Side chains at the interface of a minibinder and a bacterial metal-binding protein

How does a small protein hold on to a surface that is partly greasy and partly polar? The target here, a bacterial metal-binding protein or possibly one domain of it, posed that problem at a site where a helix lay beside a strand. Leucines, prolines and alanines offered hydrocarbon to bury, while nearby charges and backbone groups needed either water or a polar partner. All structures and outcomes described here were predicted by computation, and none came from an experiment.

The target sequence was: MSRSRKQAGRIVLNHSTHLPGLLPLLARLAEEPGIKTITPGRIAPVKGRPTPLRVRVTTPIIGGYKLQARAQGSVQEVFVVTDMAADDLQTLLNRLLAR

The starting binder, 84 residues long, was: MLEKIREYLKKNYDGYEIIIYDDHVIILRFKEDPKNPEKKFNEIMKKIRKEFPEVKGIAIEVETSKGAYYYLFQKNGGVSYYRQ

Predicted complex (target, then binder):
């Protein structure tokens, strides 16, 4: 018996809203067979013009990647656990965004 | 799956307006805030998981007068968070 219990989701307090359009995208991503875990991170403002939602694979992490989602003058990190190669994950994200 | 969950929620919870935001997102809006919204939110998500144990790729937003609770159903669990 491990020290931790793995149960239906736990509340992770996040004082930031989701970027416009991000929650539906992450729900679609979570349905994909190669995606193991998705964890949204914090939202922060960024310089520049407001833009439609864009999501990029940026940085390898243990077991997957950090994604950077940008929309309307804000950025939000998303952590994804997956065995997919970065280019394949980016292609998948682009396809899901176009839907 | 989304429609099955929507029908389950409609049948079992009268205190909500239920809105389909997207093919993958359901919004529940309390008509009147419960005394403990976080507890009620967790209760609903647990019941959905129990009724639909294979659920994934669905997000539920539960709106209150003070903020919204979110749950993202994933293959072996989920991530929930709160926005004020």
């Amino acid at each position: 018996m491990s020290r931790s219990r793995k149960q239906a989701g736990r509340i992770v307090l996040n004082h930031s809203t989701h970027l416009p359009g991000l929650l539906p995208l992450l729900a679609r991503l979570a349905e994909e067979p190669g995606i193991k875990t998705i964890t949204p991170g914090r939202i922060a403002p960024v310089k520049g013009r407001p833009t439609p939602l864009r999501v990029r694979v940026t940085t390898p992490i243990i077991g997957g990647y950090k994604l950077q989602a940008r929309a309307q003058g804000s950025v939000q990190e998303v952590f994804v656990v997956t065995d997919m190669a970065a280019d394949d994950l980016q292609t998948l994200l682009n396809r899901l965004l176009a839907r | 799956m989304l429609e099955k969950i929507r029908e389950y929620l409609k049948k079992n919870y009268d205190g909500y307006e239920i809105i389909i935001y997207d093919d993958h997102v359901i919004i529940l809006r309390f008509k009147e805030d419960p005394k403990n919204p976080e507890k009620k939110f967790n209760e609903i998500m647990k019941k959905i998981r129990k009724e639909f144990p294979e659920v994934k790729g669905i997000a539920i937003e539960v709106e209150t007068s003070k903020g919204a609770y979110y749950y993202l159903f994933q293959k072996n669990g989920g991530v929930s968070y709160y926005r004020q």

In the starting model, the binder laid its sheet against the target. Binder residues Val25, Ala59 and Tyr70 gathered around target Leu23, binder Asp22 formed a salt bridge with target Arg28, and binder Gln74 hydrogen-bonded to the backbone of target Ile38. Every edit was made in the binder, and each mutant was compared with the reference, meaning the best design up to that point.

The first mutant had phenylalanine in place of Ala59 and lysine in place of Tyr82, and it was predicted to be deleterious. Ala59, on the third strand, had rested against target Leu23, whereas Tyr82 had no consistent partner. The mutant could not be placed reliably on the target. A ring may have been too large for the space of a methyl group, but the two edits were not separated.

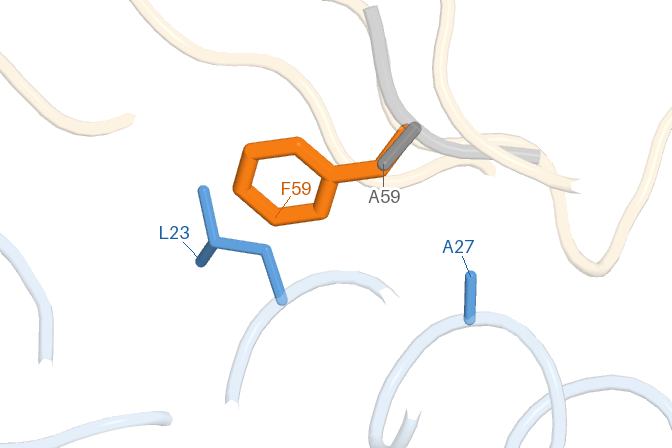
Phenylalanine in place of Ala59 near target Leu23 and Ala27, with the old side chain gray, the new one orange and target residues blue. Each close-up shows one of several predicted models, with close polar atoms joined by dashes; the text goes by what most predictions agree on, which may be fewer bonds.

Valine in place of Gly57, with lysine in place of Val79, was far inferior by the score. Gly57 had grazed target Ala27, Ala30 and Glu31 on the helix, and Val79 had lightly met target Ile38, Thr39 and Pro40 on the strand. No dependable arrangement emerged. Crowding at the helix and a charge beside nonpolar groups were both plausible causes.

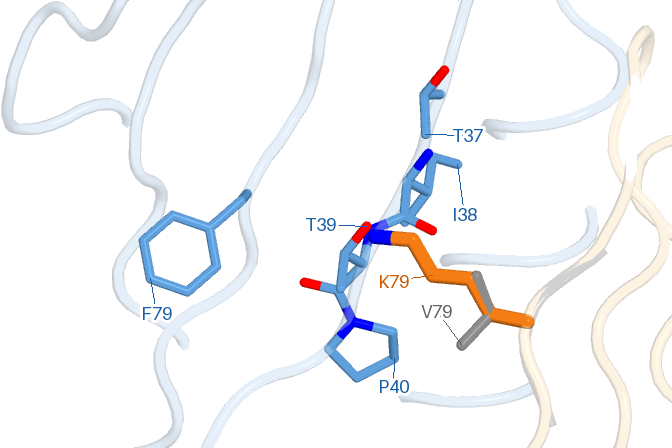
Lysine in place of Val79, overlaid on the reference pose, near target Ile38, Thr39 and Pro40.

Asparagine in place of His24 and tryptophan in place of Tyr81 were together predicted to be beneficial. His24, in a loop, had contacted target Ala27 and Arg28; asparagine touched Pro24 and Ala27 and hydrogen-bonded to the Pro24 backbone. On the fifth strand, Tyr81 had touched target His18 and Pro40, with a hydrogen bond to the histidine. Tryptophan gave up His18 and spanned Leu23 and Pro40, a nonpolar pair that probably suited its broad ring. The binder also shifted, and its Lys75 gained a hydrogen bond to the backbone of target Glu32. Neither edit could claim sole credit, and both entered the new reference.

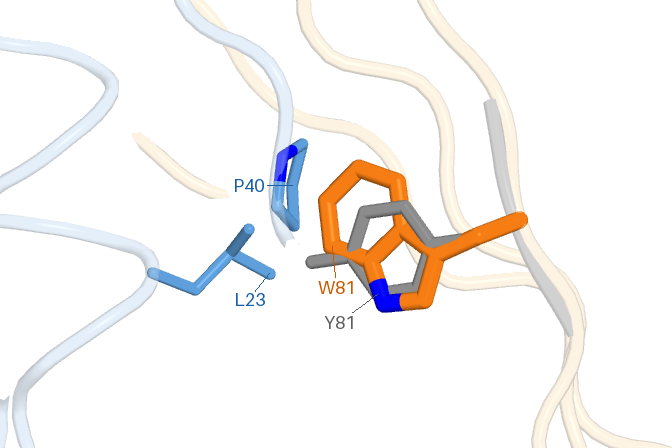
Tryptophan in place of Tyr81 near target Leu23 and Pro40, with the old binder overlaid on the new pose.

A mutant with methionine in place of both Gln74 and Lys75 was predicted to be strongly deleterious. Gln74, on the fourth strand, had hydrogen-bonded to the backbone of target Ile38, and Lys75, in the following loop, to that of target Glu32, Pro33 and Ile35. Methionine has comparable length but no side-chain hydrogen-bond donor, which might explain why the mutant's position was left uncertain.

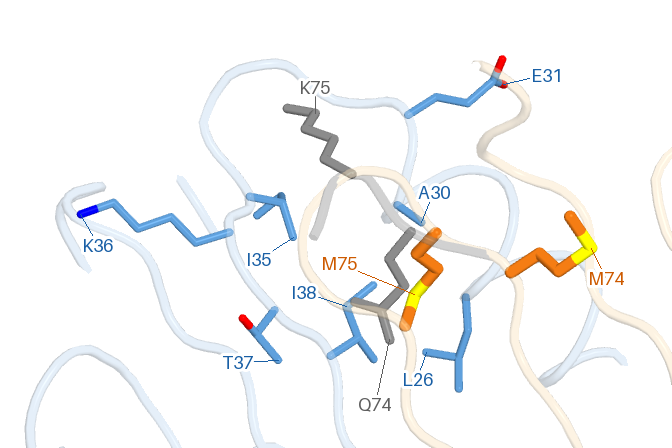
Methionine in place of Gln74 and Lys75, overlaid on the reference pose, near target Glu31, Ile35 and Ile38.

Tyrosine in place of Arg6 was superior by the score and was carried forward. Neither side chain, on the binder's first helix, made lasting contact with the target. The binder moved, and its Tyr70 lost a contact with target His18, but the contacts did not explain the gain.

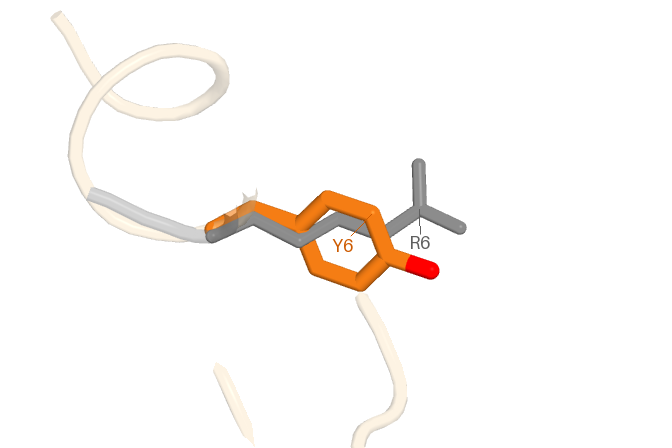
Tyrosine in place of Arg6, with the old binder overlaid on the new pose and no target residue close enough to draw.

Next came phenylalanine in place of Leu72 and serine in place of Gln74, a combination far inferior by the score. Leu72 had nestled among target Leu26, Ala27 and Ile38, bridging helix and strand, while Gln74 held the Ile38 backbone. The new complex was too uncertain to read. The rigid ring might have fitted poorly, or serine might have been too short to reach the backbone.

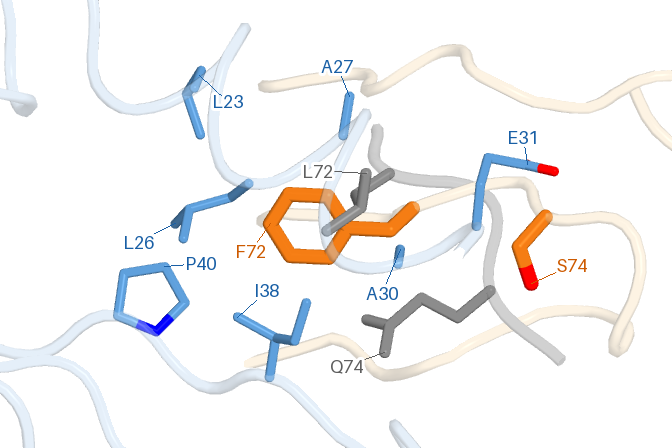
Phenylalanine in place of Leu72 and serine in place of Gln74, near target Leu26, Ala27 and Ile38.

With lysine in place of Arg29 and leucine in place of Gly57, the prediction was strongly deleterious. Arg29, on the second strand, had no regular target contact, while Gly57, on the third, lay close to the target helix. The mutant had no trustworthy placement. Suspicion fell on position 57, since lysine preserved the charge at 29 whereas leucine added considerable bulk.

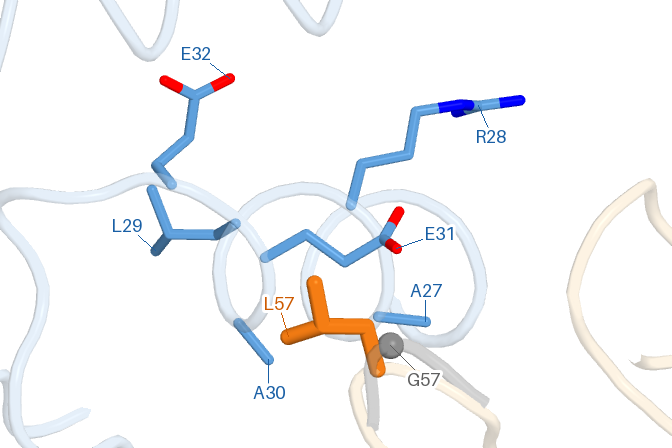
Leucine in place of Gly57, overlaid on the reference pose, near target Ala27, Ala30 and Glu31.

Histidine in place of both Asn24 and Arg83 gave a mutant superior by the score. Position 24 returned to its starting residue, giving up target Pro24 and again lying against Ala27 and Arg28. On the fifth strand, Arg83 had touched target Ile43, and histidine reached both Ile43 and Thr17 in a shifted pose. A compact ring may have sat there better than a long, flexible cation, although neither edit was tested alone. Both were kept, and evidently asparagine at 24 had not been essential.

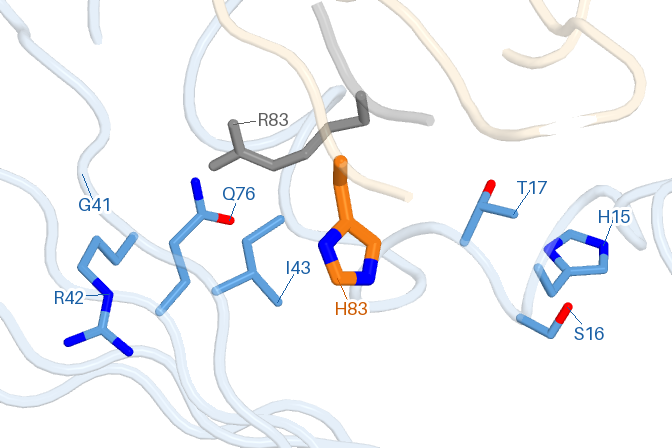
Histidine in place of Arg83, near target Ser16, Thr17 and Ile43.

Leucine in place of Glu63, together with glutamate in place of Phe73, was predicted to be highly deleterious. The original residues had only brushed the target, at Thr17 and Ala30 respectively, and the mutant could not be positioned with confidence. Such faint contacts explained little. Perhaps exchanging an aromatic strand residue for a charged one disturbed the binder's own fold.

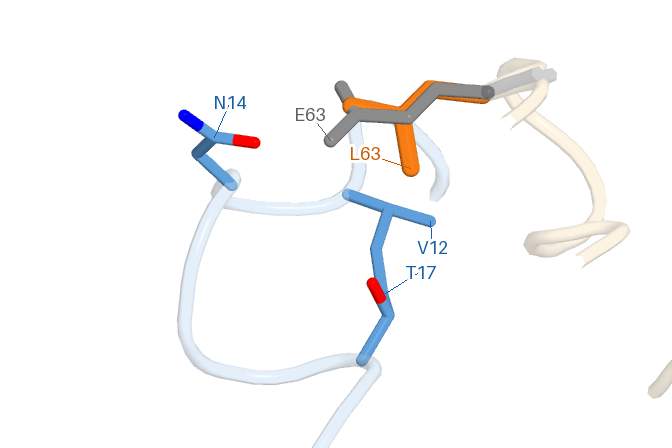
Leucine in place of Glu63, overlaid on the reference pose, near target Val12, Asn14 and Thr17.

Isoleucine in place of Gly57, on its own, was far inferior by the score and yielded no reliable complex. This isolated a position that had earlier been changed only in pairs. Valine, leucine and isoleucine all fitted one inference: target Ala27, Ala30 and Glu31 came so near the binder's sheet that a branched side chain had no room. A residue can matter through the space it leaves.

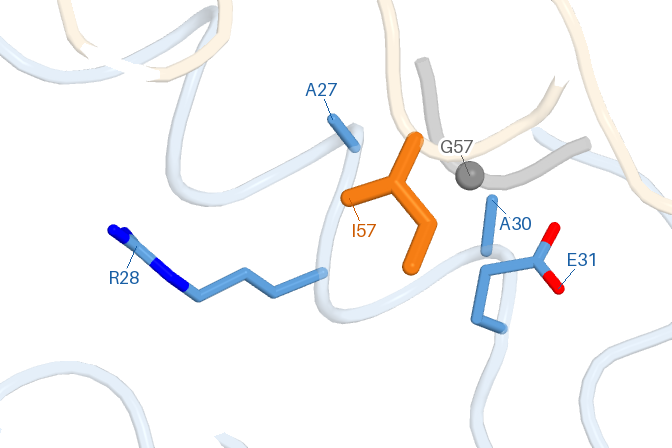
Isoleucine in place of Gly57, near target Ala27, Ala30 and Glu31.

Asparagine in place of Ile27 and isoleucine in place of Gln74 were jointly predicted to be deleterious. Position 27 had no persistent target contact before or after. Isoleucine at 74 touched target Thr37 but lost glutamine's contact and hydrogen bond with Ile38. As the binder shifted, its Lys75 also lost its bonds to the backbone of target Glu32 and Ile35. These losses offered a likely explanation, though a polar residue at 27 could also have unsettled the sheet.

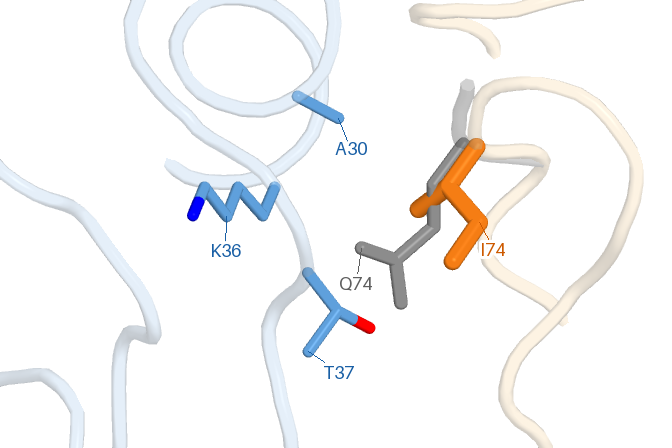
Isoleucine in place of Gln74 near target Ala30, Lys36 and Thr37, with the old binder overlaid on the new pose.

The mutant carrying arginine in place of Gln74 and tyrosine in place of Trp81 was greatly inferior by the score. It altered both the link to target Ile38 and the cover over target Leu23 and Pro40, and its binding geometry remained unresolved. Arginine can donate hydrogen bonds, but its length and charge may not have suited the spot; the smaller ring at 81 may also have contributed.

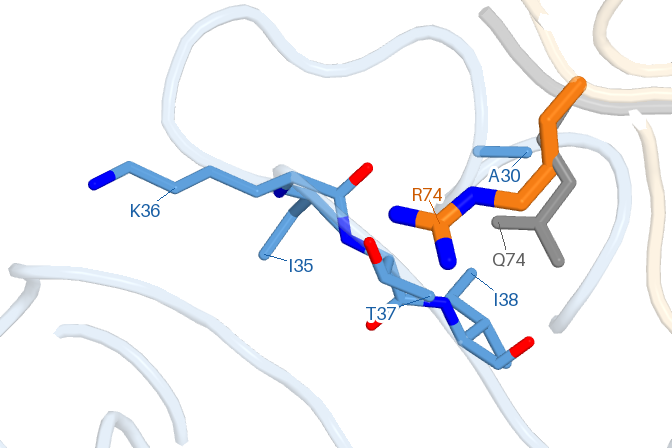
Arginine in place of Gln74, overlaid on the reference pose, near target Lys36, Thr37 and Ile38.

Phenylalanine in place of Val25 was predicted to be strongly deleterious. From the second strand, the ring still touched target Leu23 and Pro24, as valine had, but the binder moved and its Asp22 lost contact with Pro24. The extra volume seemed to displace the binder without reaching any new partner.

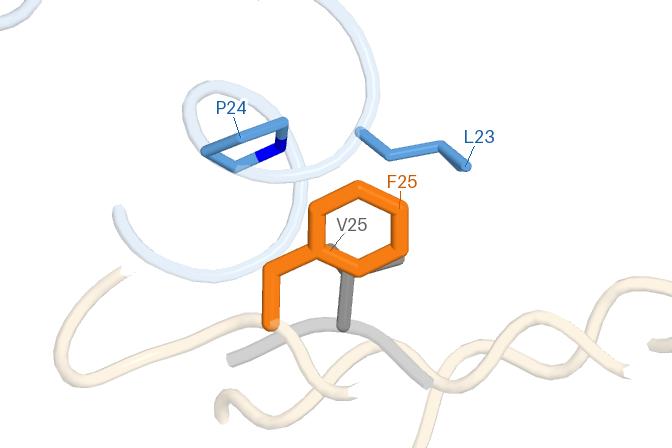
Phenylalanine in place of Val25, near target Leu23 and Pro24.

Histidine in place of Glu63 was predicted to be neutral. Glutamate had skimmed target Thr17, whereas histidine leaned on target Leu13. Binder Ile19 and Glu61 gained contacts with target Ile11 and Leu23 respectively, while binder Tyr70 lost Leu23. These changes may have offset one another, and the edit was not retained.

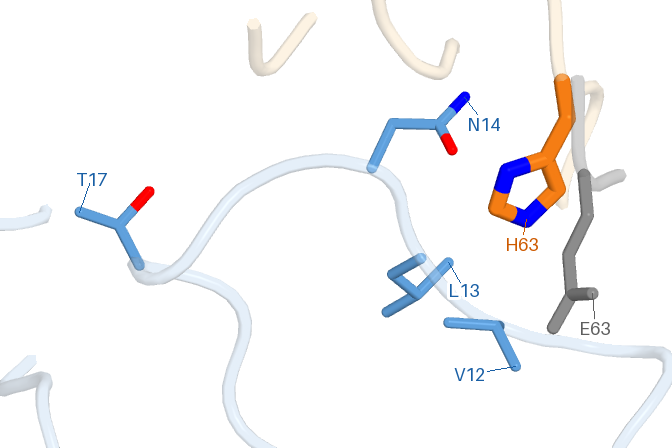
Histidine in place of Glu63, near target Leu13 and Thr17.

Isoleucine in place of Lys75, paired with methionine in place of Val79, was far inferior by the score. Lys75 had lain against target Glu31 and hydrogen-bonded to the backbone of Glu32 and Ile35, and Val79 had rested on target Pro40. Both replacements made only glancing contacts, and in the altered pose binder His83 lost target Ile43. Backbone carbonyls just beyond a helix suit an ammonium group, so losing lysine was a plausible cause, though not an isolated one.

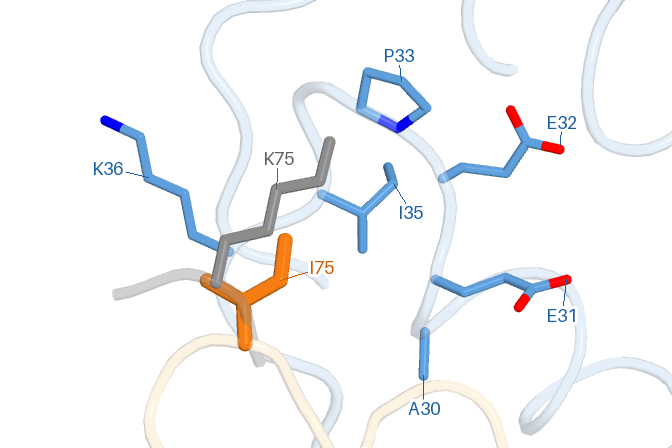
Isoleucine in place of Lys75, near target Glu31, Glu32 and Ile35.

For leucine in place of Trp81, the predicted effect was strongly deleterious. Leucine kept target Pro40 but no longer reached Leu23, and the binder shifted. Because this edit stood alone, it suggested that being hydrophobic was not enough here, and that the position needed the reach of the indole ring.

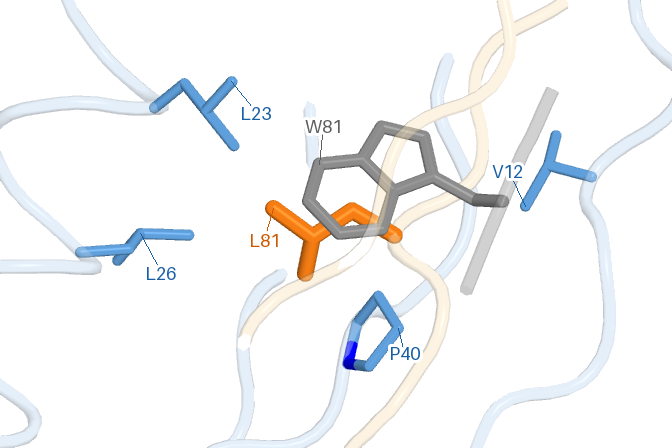
Leucine in place of Trp81 near target Leu23, Leu26 and Pro40, with the old binder overlaid on the new pose.

Leucine in place of Gly67 was about level with the reference by the score and was not kept. This loop position had no stable target contact with either residue. The pose changed, bringing binder Trp81 against target Leu26 and binder Tyr82 against target Arg10 and Ile11, yet the added contacts brought no predicted benefit.

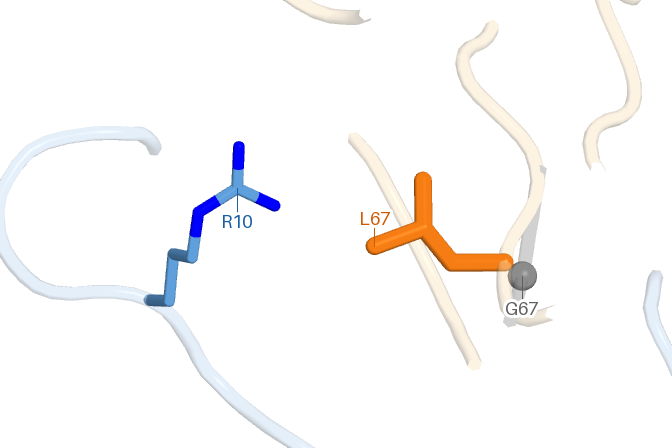
Leucine in place of Gly67 near target Arg10, with the old binder overlaid on the new pose.

The best design overall carried tyrosine in place of Arg6, tryptophan in place of Tyr81 and histidine in place of Arg83. It was far superior to the start by the score, and its interface was predicted with confidence.

Its sequence was: MLEKIYEYLKKNYDGYEIIIYDDHVIILRFKEDPKNPEKKFNEIMKKIRKEFPEVKGIAIEVETSKGAYYYLFQKNGGVSWYHQ

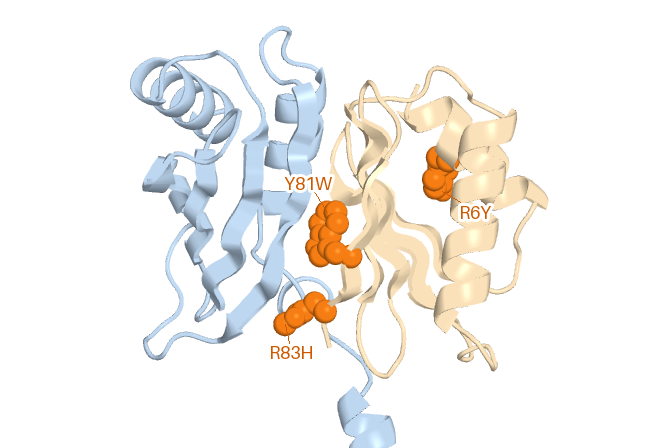
The whole final complex, with the target pale blue, the binder pale orange and the side chains that differ from the start as orange spheres.

What, then, did this target want? The predictions favored a closely fitted nonpolar center: binder Val25, Ala59 and Tyr70 around target Leu23, binder Leu72 between helix and strand, binder Val79 on target Pro40, and a broad tryptophan at 81 spanning Leu23 and Pro40. Around it they favored donors for the target's backbone, notably glutamine at 74 and lysine at 75, although these were changed only in paired edits. The best model also set binder Asp22 and His24 against target Arg28, and binder Glu61, Tyr70 and His83 against target Thr17, while binder Tyr6 helped for reasons unseen.

The predictions disfavored branched side chains at binder position 57, a bulky ring at 25 and a smaller aliphatic residue at 81, along with every mutant that replaced Gln74 or Lys75. On the whole, they favored bulk where there was a nonpolar surface to span, and small residues where the target helix came close.